Mutating a nanobody against a cupin-domain protein, step by step

Q: What is the target, and how does the starting design sit on it?

A: The target is a cupin type-2 domain-containing protein from Veillonella seminalis, and the sequence shown may be one domain of it. Cupins are known for a compact barrel built of beta strands. The binder is a nanobody, a single antibody domain that grips mostly through its loops. All structures and binding effects described here are computed, not measured.

Target sequence: MANNIQELTNKEVQTVAVDKQADVKDLNSISAFPVGEFNKDYAQYFSGKSWLAPLNNEEVGIHNVTFEPTSRNDWHVHHGAGQILVVVGGKGWYQEAGKPAQALATGDVVYIAPEIKHWHGATADSYFSHLAMTVHKEGVSVTWMEPVTDAEYKDLKWEHK

Starting design: QVQLVESGGGLVQAGGSLRLSCAVSGRTDSIKAFGWFRQAPGKEREFVAGISSNGRRSYVADSAKGRFTISRDNAKNSVYLQMDSLKPEDTALYYCAASLKYPAYGFDPEAFYDYWGQGTQVTVSS

Co-folded model of the target and the binder:
């Protein structure tokens, strides 16, 4: 579904194409961390574009994950180990199933316990970048679930405390 | 510039064991992860197990958990899949795969892998 934009009407396609060039030029200013490459490997589990930069691969795995506005991952669960998100740029969302979404801003830290169904991603008007940290060991994995629908996403009210 | 050659497949009775080997050659120092996939006749290829090149992270798919073990031997540039307690539903063509990237999430998407072997047949008779 990475090509859903190419199925847009003629007017929508033209508008999107112009915006993409401007967005690429601004990626390096989102945070102090590298943006890395387009997330082709896991793109099937994301609504919208994201980028991945590997930062550490020893005992604690660290990637910088960057989302374009509105971009977000599907609902998912971590097995075997929890994950820590450290927000390094922009504004985003974190939500556990059955709880209200939490607004995220630069400097926020979120611990995600194993087996907790959740998602995270950018707000509609901001790029969002966070470090993702997890302990490397045998049995660590991710189960991807349903997408976060536009209906679920559009009603979120950003209020950071 | 990476080549992967699987071996160790064959015919085995249910309850038996096989050890698959994947010989890795070429630019082996650039590889960050390995995976085993399998494809039964008429089915889509599915993930079986994965391991990072530094050995710190690994995962075995639920269908094989407790029965299969993935390991690697850096000195021999090889990756192994030890398969125990084999069942007829394990019958498939088994592929070794390699990635030039560390997994940001899991080992299971095929898009994560850059190089693939030709496969080795495993047939489990009842």
């Amino acid at each position: 579904m990475a090509n859903n934009i190419q199925e847009l009407t003629n007017k929508e396609v033209q508008t999107v194409a112009v915006d993409k060039q401007a967005d690429v030029k601004d990626l390096n200013s989102i945070s102090a961390f590298p943006v890395g490459e387009f997330n082709k490997d896991y793109a099937q589990y994301f609504s919208g574009k994201s980028w991945l930069a590997p930062l550490n691969n020893e005992e604690v795995g660290i990637h910088n994950v960057t989302f374009e506005p509105t971009s977000r991952n599907d609902w998912h669960v971590h097995h075997g180990a929890g994950q820590i998100l450290v927000v390094v740029g922009g504004k985003g969302w974190y939500q556990e199933a059955g709880k209200p979404a939490q607004a995220l801003a630069t400097g926020d830290v979120v611990y995600i316990a194993p087996e907790i169904k959740h998602w995270h991603g950018a707000t509609a008007d901001s790029y969002f970048s966070h470090l993702a940290m997890t302990v490397h060991k045998e049995g660590v994995s991710v189960t991807w679930m349903e997408p976060v629908t536009d209906a679920e996403y559009k009603d979120l009210k950003w209020e950071h405390k | 510039q990476v080549q992967l050659v699987e071996s160790g497949g064959g015919l085995v009775q249910a309850g038996g064991s096989l050890r698959l080997s994947c010989a890795v050659s070429g630019r082996t120092d650039s590889i960050k992860a390995f995976g085993w996939f399998r494809q039964a006749p008429g089915k889509e290829r599915e993930f079986v197990a994965g391991i990072s090149s530094n050995g710190r992270r690994s995962y075995v798919a639920d269908s094989a958990k407790g029965r299969f073990t993935i390991s690697r031997d850096n000195a021999k540039n090889s990756v192994y899949l030890q398969m125990d307690s084999l069942k007829p539903e394990d019958t498939a063509l088994y592929y070794c795969a390699a990635s030039l990237k560390y997994p940001a999430y899991g080992f299971d998407p095929e898009a994560f892998y850059d190089y693939w072997g030709q496969g080795t047949q495993v047939t489990v008779s009842s």

Both chains are numbered straight along the sequence, so binder numbers may differ from standard antibody schemes. Two binder loops do the modelled work. In CDR2, R56 forms a salt bridge with target E58, the side chain of N54 hydrogen-bonds to the backbone of target N57, S58 pairs backbone to backbone with target G139, and R57 and Y59 lie against target residues 136 to 141. In CDR3, K101 forms a salt bridge with target D41, Y105 sits among target Y42, F46 and W144, and the backbones of A104, Y105 and G106 all hydrogen-bond to target Y42. This design is the first incumbent, the one each mutation is made on until another replaces it.

Q: The first step is R57K, in CDR2. The arginine packs against target H136. What does a lysine do there?

A: The modelled interface deteriorates badly, and the incumbent stays. The prediction no longer settles on a trustworthy placement, so no new contacts can be read. Both side chains are positively charged, but lysine lacks arginine's broad, flat end, which may leave it less to lay against H136.

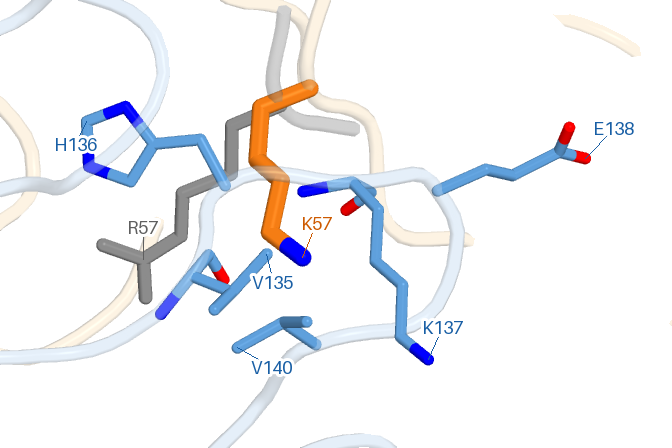
R57K, with the old side chain in gray, the new one in orange and target residues including H136 and K137 in blue, the variant laid onto the earlier design's pose. In every panel, a dashed line is a polar contact in that particular model; a bond that most other predictions lack is treated as absent in the text.

Q: Next comes F112P, near the end of CDR3. The phenylalanine rests against target D41. How does proline fare?

A: This mutation is expected to reduce affinity severely, so the incumbent is kept. Again the model finds no dependable arrangement. Proline is smaller and more rigid than phenylalanine and has no aromatic ring, a plausible reason for the loss.

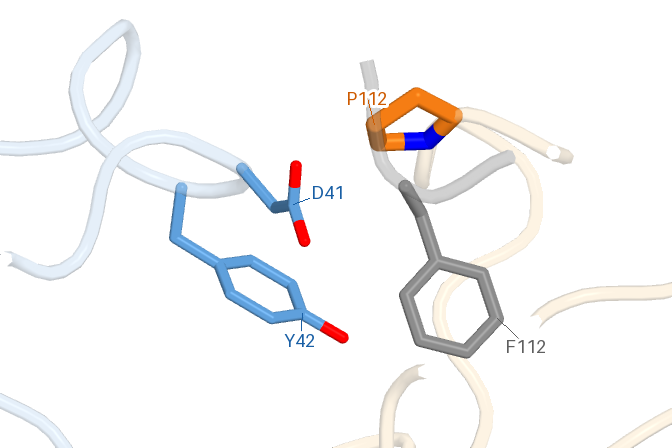
F112P beside target D41 and Y42.

Q: What follows from Y105K, in the middle of CDR3? The tyrosine packs on target Y42, F46 and W144, and its backbone hydrogen-bonds to Y42.

A: A large predicted loss of affinity follows, and the incumbent remains in place. The binder's position becomes uncertain in the model. The likely problem is a charged, non-aromatic chain placed among three aromatic target residues.

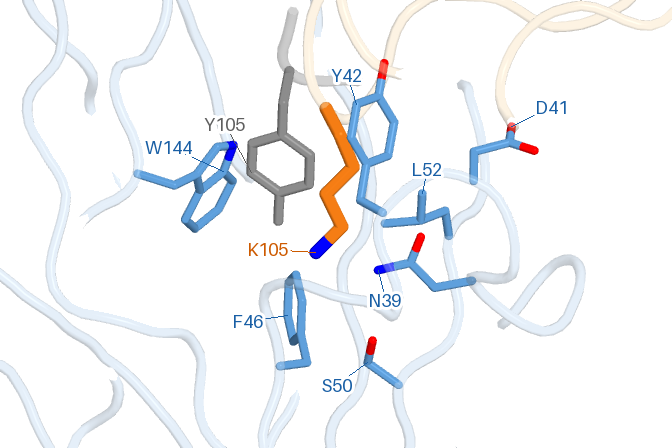
Y105K near target Y42, F46, L52 and W144, the variant laid onto the earlier design's pose.

Q: This step joins two loops: S58G + G106F. S58 in CDR2 pairs backbone to backbone with target G139, and G106 in CDR3 offers a backbone hydrogen bond to target Y42. What does the pair do?

A: The modelled interface is much weaker, and the incumbent is unchanged. No reliable pose emerges to show what either new residue touches. Phenylalanine is far bulkier than glycine and may not fit at 106, but the two mutations came together, so neither can be blamed alone.

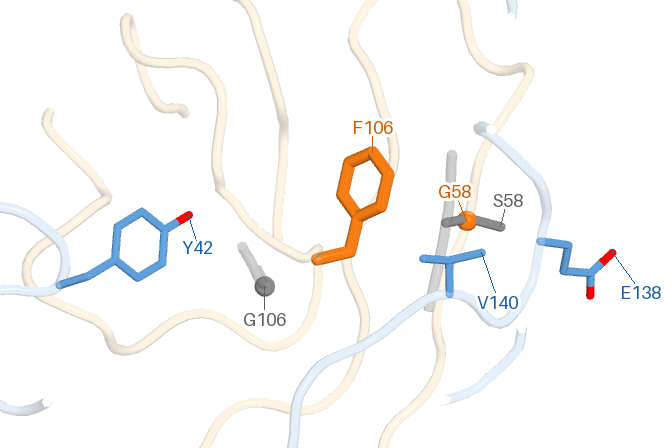
S58G + G106F with target Y42, E138 and V140, the variant laid onto the earlier design's pose.

Q: How does S58P + Y105H compare? S58 still holds its backbone pairing with target G139, and Y105 its place among target Y42, F46 and W144.

A: Affinity is expected to fall sharply, so neither mutation is carried forward. Yet the model shows several new contacts. H105 hydrogen-bonds to target N39, adds a backbone bond to W144 and packs on L52 as well as the old aromatic neighbors. P58 keeps the G139 pairing and touches E138, R57 now reaches V140, and F112 reaches Y42. Against that, N54 loses its bond to N57, and R56 loses both its packing and its salt bridge with E58. Losing that pairing of opposite charges may matter, though the contacts alone do not settle it.

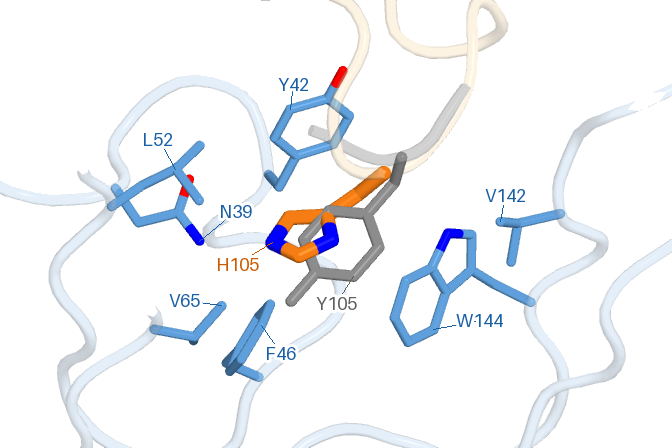
Y105H among target N39, Y42, F46, L52 and W144.

Q: What happens with R57Y + F112L, one mutation in each loop? R57 packs on target H136, and F112 on target D41.

A: The modelled interface deteriorates, though less drastically than in the steps so far, and the incumbent holds. Y57 packs on both H136 and K137, while L112 still rests on D41. Elsewhere Y102 gains P54 and Y105 gains L52, but R56 loses its backbone pairing with K137 and A104 loses L52. That lost hydrogen bonding may contribute; which mutation is responsible stays open.

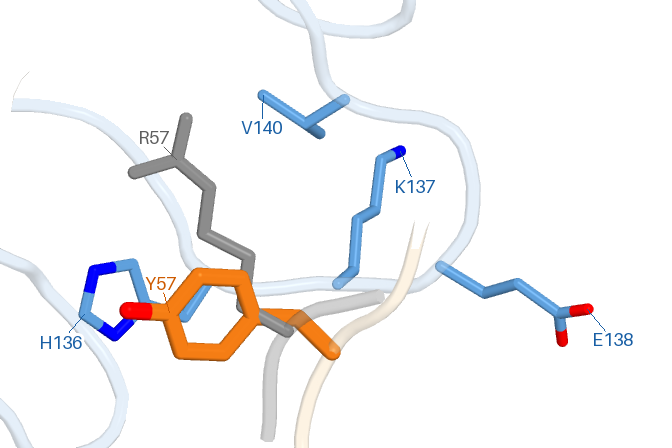
R57Y beside target H136, K137, E138 and V140.

Q: Position 57 returns alone, as R57Q. The arginine packs on target H136. What does glutamine bring?

A: Here the modelled interface improves, and the design with Q57 becomes the new incumbent. Q57 still packs on H136 and now hydrogen-bonds to it as well, while A104 no longer packs on L52. An uncharged polar side chain that can both touch and hydrogen-bond to the histidine probably suits this spot.

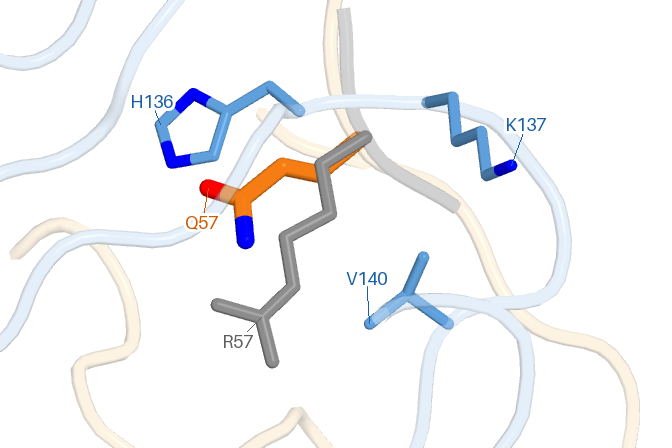
R57Q beside target H136, K137 and V140.

Q: With Q57 in place, what does Y105I do? In this incumbent the tyrosine packs on target Y42, F46, L52 and W144 and keeps its backbone bond to Y42.

A: It is expected to reduce affinity by a wide margin, and the incumbent is retained. The model cannot place the binder with any assurance. Isoleucine is greasy but has no aromatic ring, so hydrophobic character alone seems insufficient here.

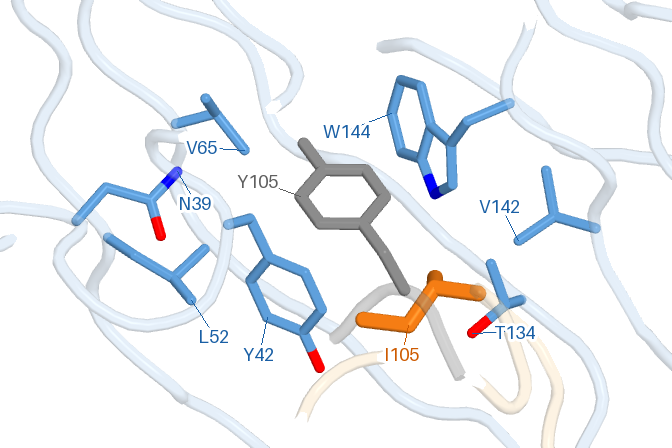
Y105I near target Y42, L52, V142 and W144.

Q: The next step is D108P + F112W, both in CDR3. D108 only grazes target V142, while F112 packs on target D41 and Y42. What is the result?

A: The prediction is far poorer, and the incumbent goes forward as it was. No believable set of contacts is available for either new residue. Proline's rigidity could disturb the loop, but tryptophan's extra size could also be at fault, and this step cannot separate them.

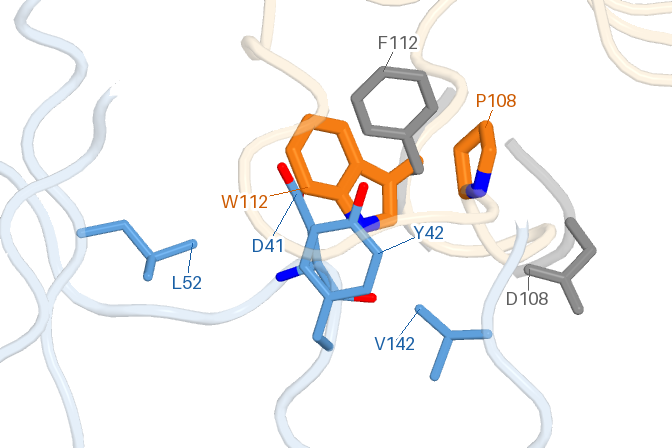
D108P + F112W near target D41, Y42, L52 and V142, the variant laid onto the earlier design's pose.

Q: What does K101W + F112Y change? K101, at the start of CDR3, forms a salt bridge with target D41 and lies close to target K40; F112 packs on D41 and Y42.

A: Predicted affinity drops heavily, and the incumbent survives. W101 turns to target E37 and P54, abandoning the salt bridge, while Y112 keeps the contacts of F112. The missing positive charge opposite D41 is the likeliest reason, although the mutations were not tried separately here.

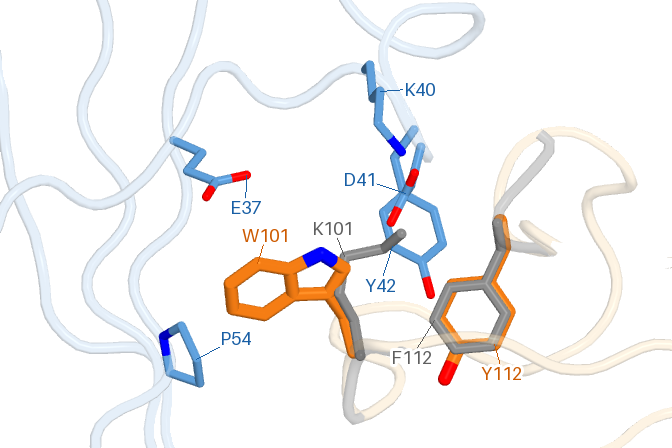
K101W + F112Y with target E37, K40, D41, Y42 and P54.

Q: D108F tests position 108 alone. The aspartate has only a marginal contact with target V142. Does a large aromatic ring find more?

A: It does not, and the modelled interface deteriorates, so the incumbent is kept. F108 makes the same marginal contact with V142, and R56 loses its salt bridge with target E59. The lost charge pairing may explain part of the decline, but the model does not show how a change at 108 would cause it.

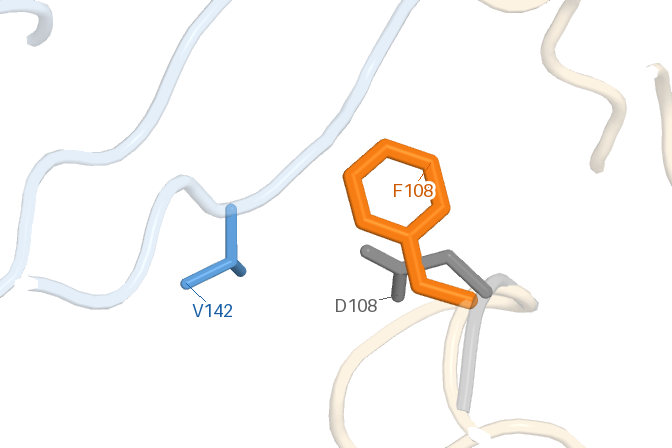
D108F beside target V142.

Q: How does Y102W + A111V behave? In CDR3, Y102 packs on target N57, while A111 packs on target D41 and has a backbone hydrogen bond to target K40.

A: This pair is expected to enhance affinity, and both mutations enter the new incumbent. W102 covers P54 as well as N57, and V111 stays packed on D41 without the bond to K40. K101 keeps its salt bridge with D41 but no longer packs on it. Tryptophan's larger aromatic surface plausibly helps, yet the credit belongs to the pair.

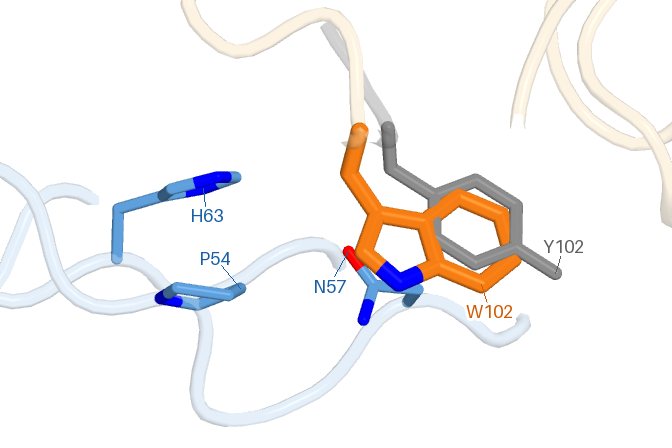
Y102W near target P54, N57 and H63.

Q: What does K101R do on this new background? The lysine holds a salt bridge with target D41.

A: The modelled interface improves again, and R101 joins the incumbent. The arginine keeps the salt bridge and also packs on D41, despite lying near the like-charged target K40. Its larger charged end probably lets it pair and pack at once.

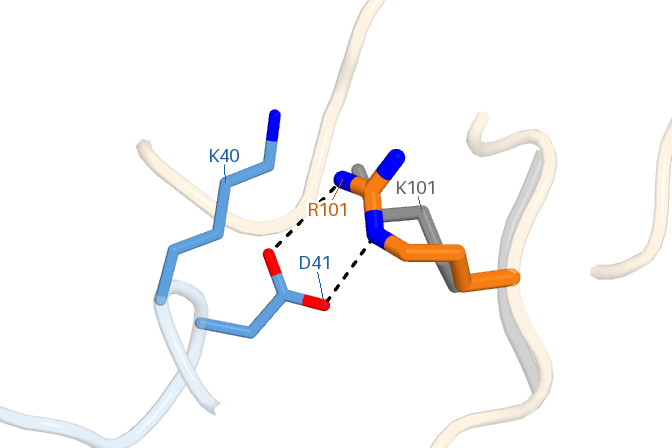
K101R beside target K40 and D41.

Q: And R101Y, at the same position? The arginine pairs with and packs on target D41, close to target K40.

A: A steep fall in affinity is predicted, so R101 stays. The model loses confidence in where the binder sits. Tyrosine has no positive charge to offer D41, which fits the result.

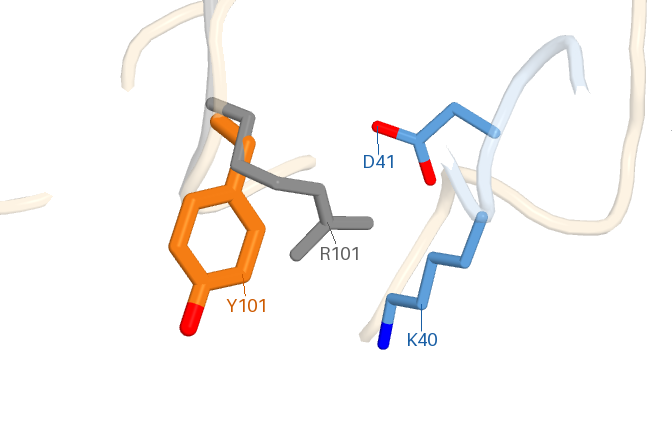
R101Y beside target K40 and D41, the variant laid onto the earlier design's pose.

Q: What comes of A104S + P109Q in CDR3? A104 packs on target H63 and has a backbone bond to target Y42; P109 packs on Y42.

A: The pair is expected to reduce affinity, and the incumbent is not replaced. S104 keeps every contact of A104. Q109 gives up Y42 but hydrogen-bonds to target Q44 and Y45 and packs on Y45, while R101 now also packs on K40. On paper this is a gain in contacts, so they do not explain the decline.

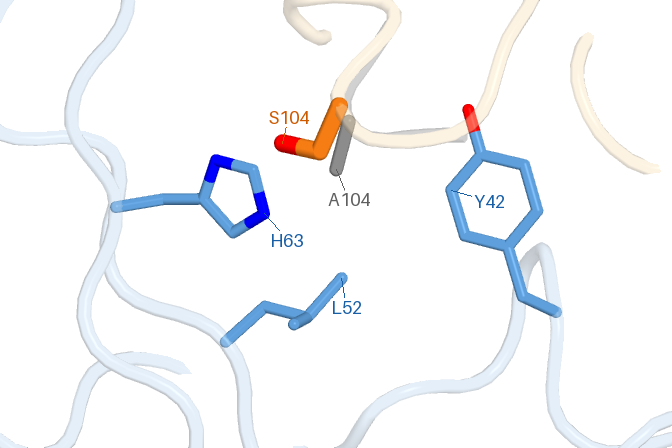
A104S near target Y42, L52 and H63.

Q: Q57R + V111Y restores the original arginine at 57 and enlarges position 111. Q57 hydrogen-bonds to and packs on target H136; V111 packs on target D41. What results?

A: The modelled interface collapses, and the incumbent is untouched. No dependable contacts remain to compare. Since the starting design held a clear pose with R57, the bulk of tyrosine at 111 is a reasonable suspect, but it was not tested alone.

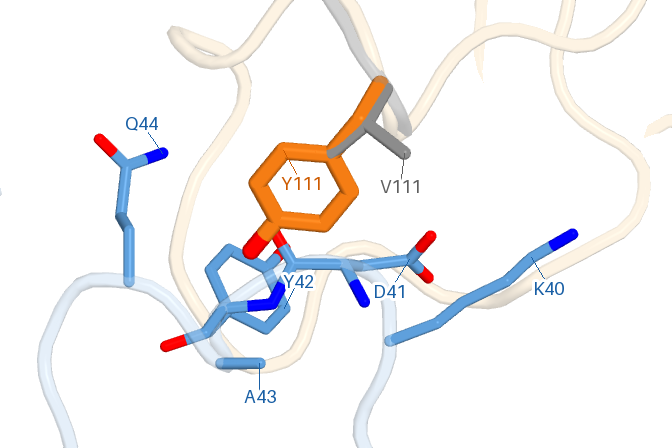
V111Y near target K40, D41, Y42, A43 and Q44, the variant laid onto the earlier design's pose.

Q: What about Y59H + F112K? Y59 in CDR2 packs on target G139 and S141, and F112 packs on target D41.

A: Affinity is predicted to suffer greatly, and the incumbent stands. H59 keeps S141 but loses G139, and K112 finds no lasting contact. W102 gains hydrogen bonds to Y42 and N57 but loses P54, A104 gains packing on Y42, and Y105 loses its backbone bond there. Swapping two aromatic residues for smaller or charged ones probably costs packing, with the shares unknown.

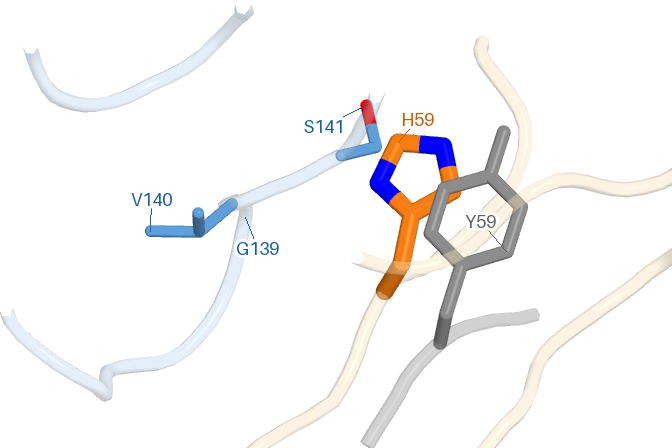
Y59H beside target G139, V140 and S141.

Q: Which design is best overall?

A: It is the incumbent carrying R57Q, K101R, Y102W and A111V. Its modelled interface is far better than that of the starting design, and its predicted placement is clear.

Final design: QVQLVESGGGLVQAGGSLRLSCAVSGRTDSIKAFGWFRQAPGKEREFVAGISSNGRQSYVADSAKGRFTISRDNAKNSVYLQMDSLKPEDTALYYCAASLRWPAYGFDPEVFYDYWGQGTQVTVSS

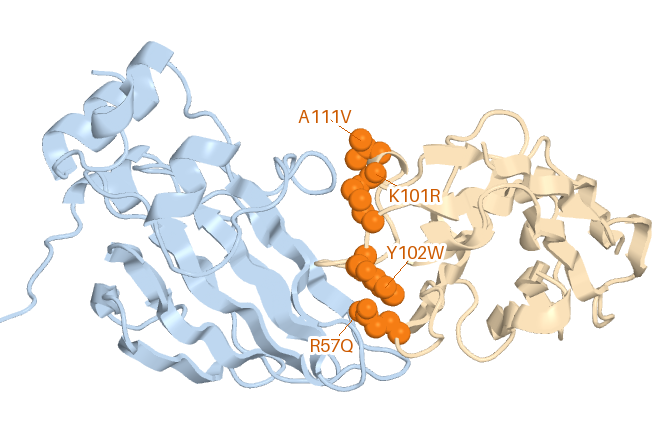
The whole final complex, target in pale blue and binder in pale orange, with the side chains that differ from the start as orange spheres.

Q: What does this target want from a binder?

A: At 105 the predictions favor tyrosine, set among target Y42, F46, L52 and W144. Lysine and isoleucine each fail there alone, and histidine fares badly alongside S58P. At 101 they favor a positive charge facing target D41, arginine over lysine; tyrosine does poorly alone, as does tryptophan in company.

At 57, glutamine suits target H136 best. Lysine is strongly disfavored, and tyrosine was tried only in a losing pair. At 102 and 111, tryptophan and valine are favored together, over target P54, N57 and D41, with their shares unresolved.

At 112, keep phenylalanine: proline fails alone, and leucine, tryptophan, tyrosine and lysine all appear in losing pairs. Position 108 gains nothing from a large aromatic. Changes at 58, 59, 104, 106 and 109 also lost, but only in pairs, so caution there is sensible rather than proven. N54 and R56 were never mutated; their modelled bonds to target N57, E58, E59 and K137 are a reason to leave them alone, not a tested rule.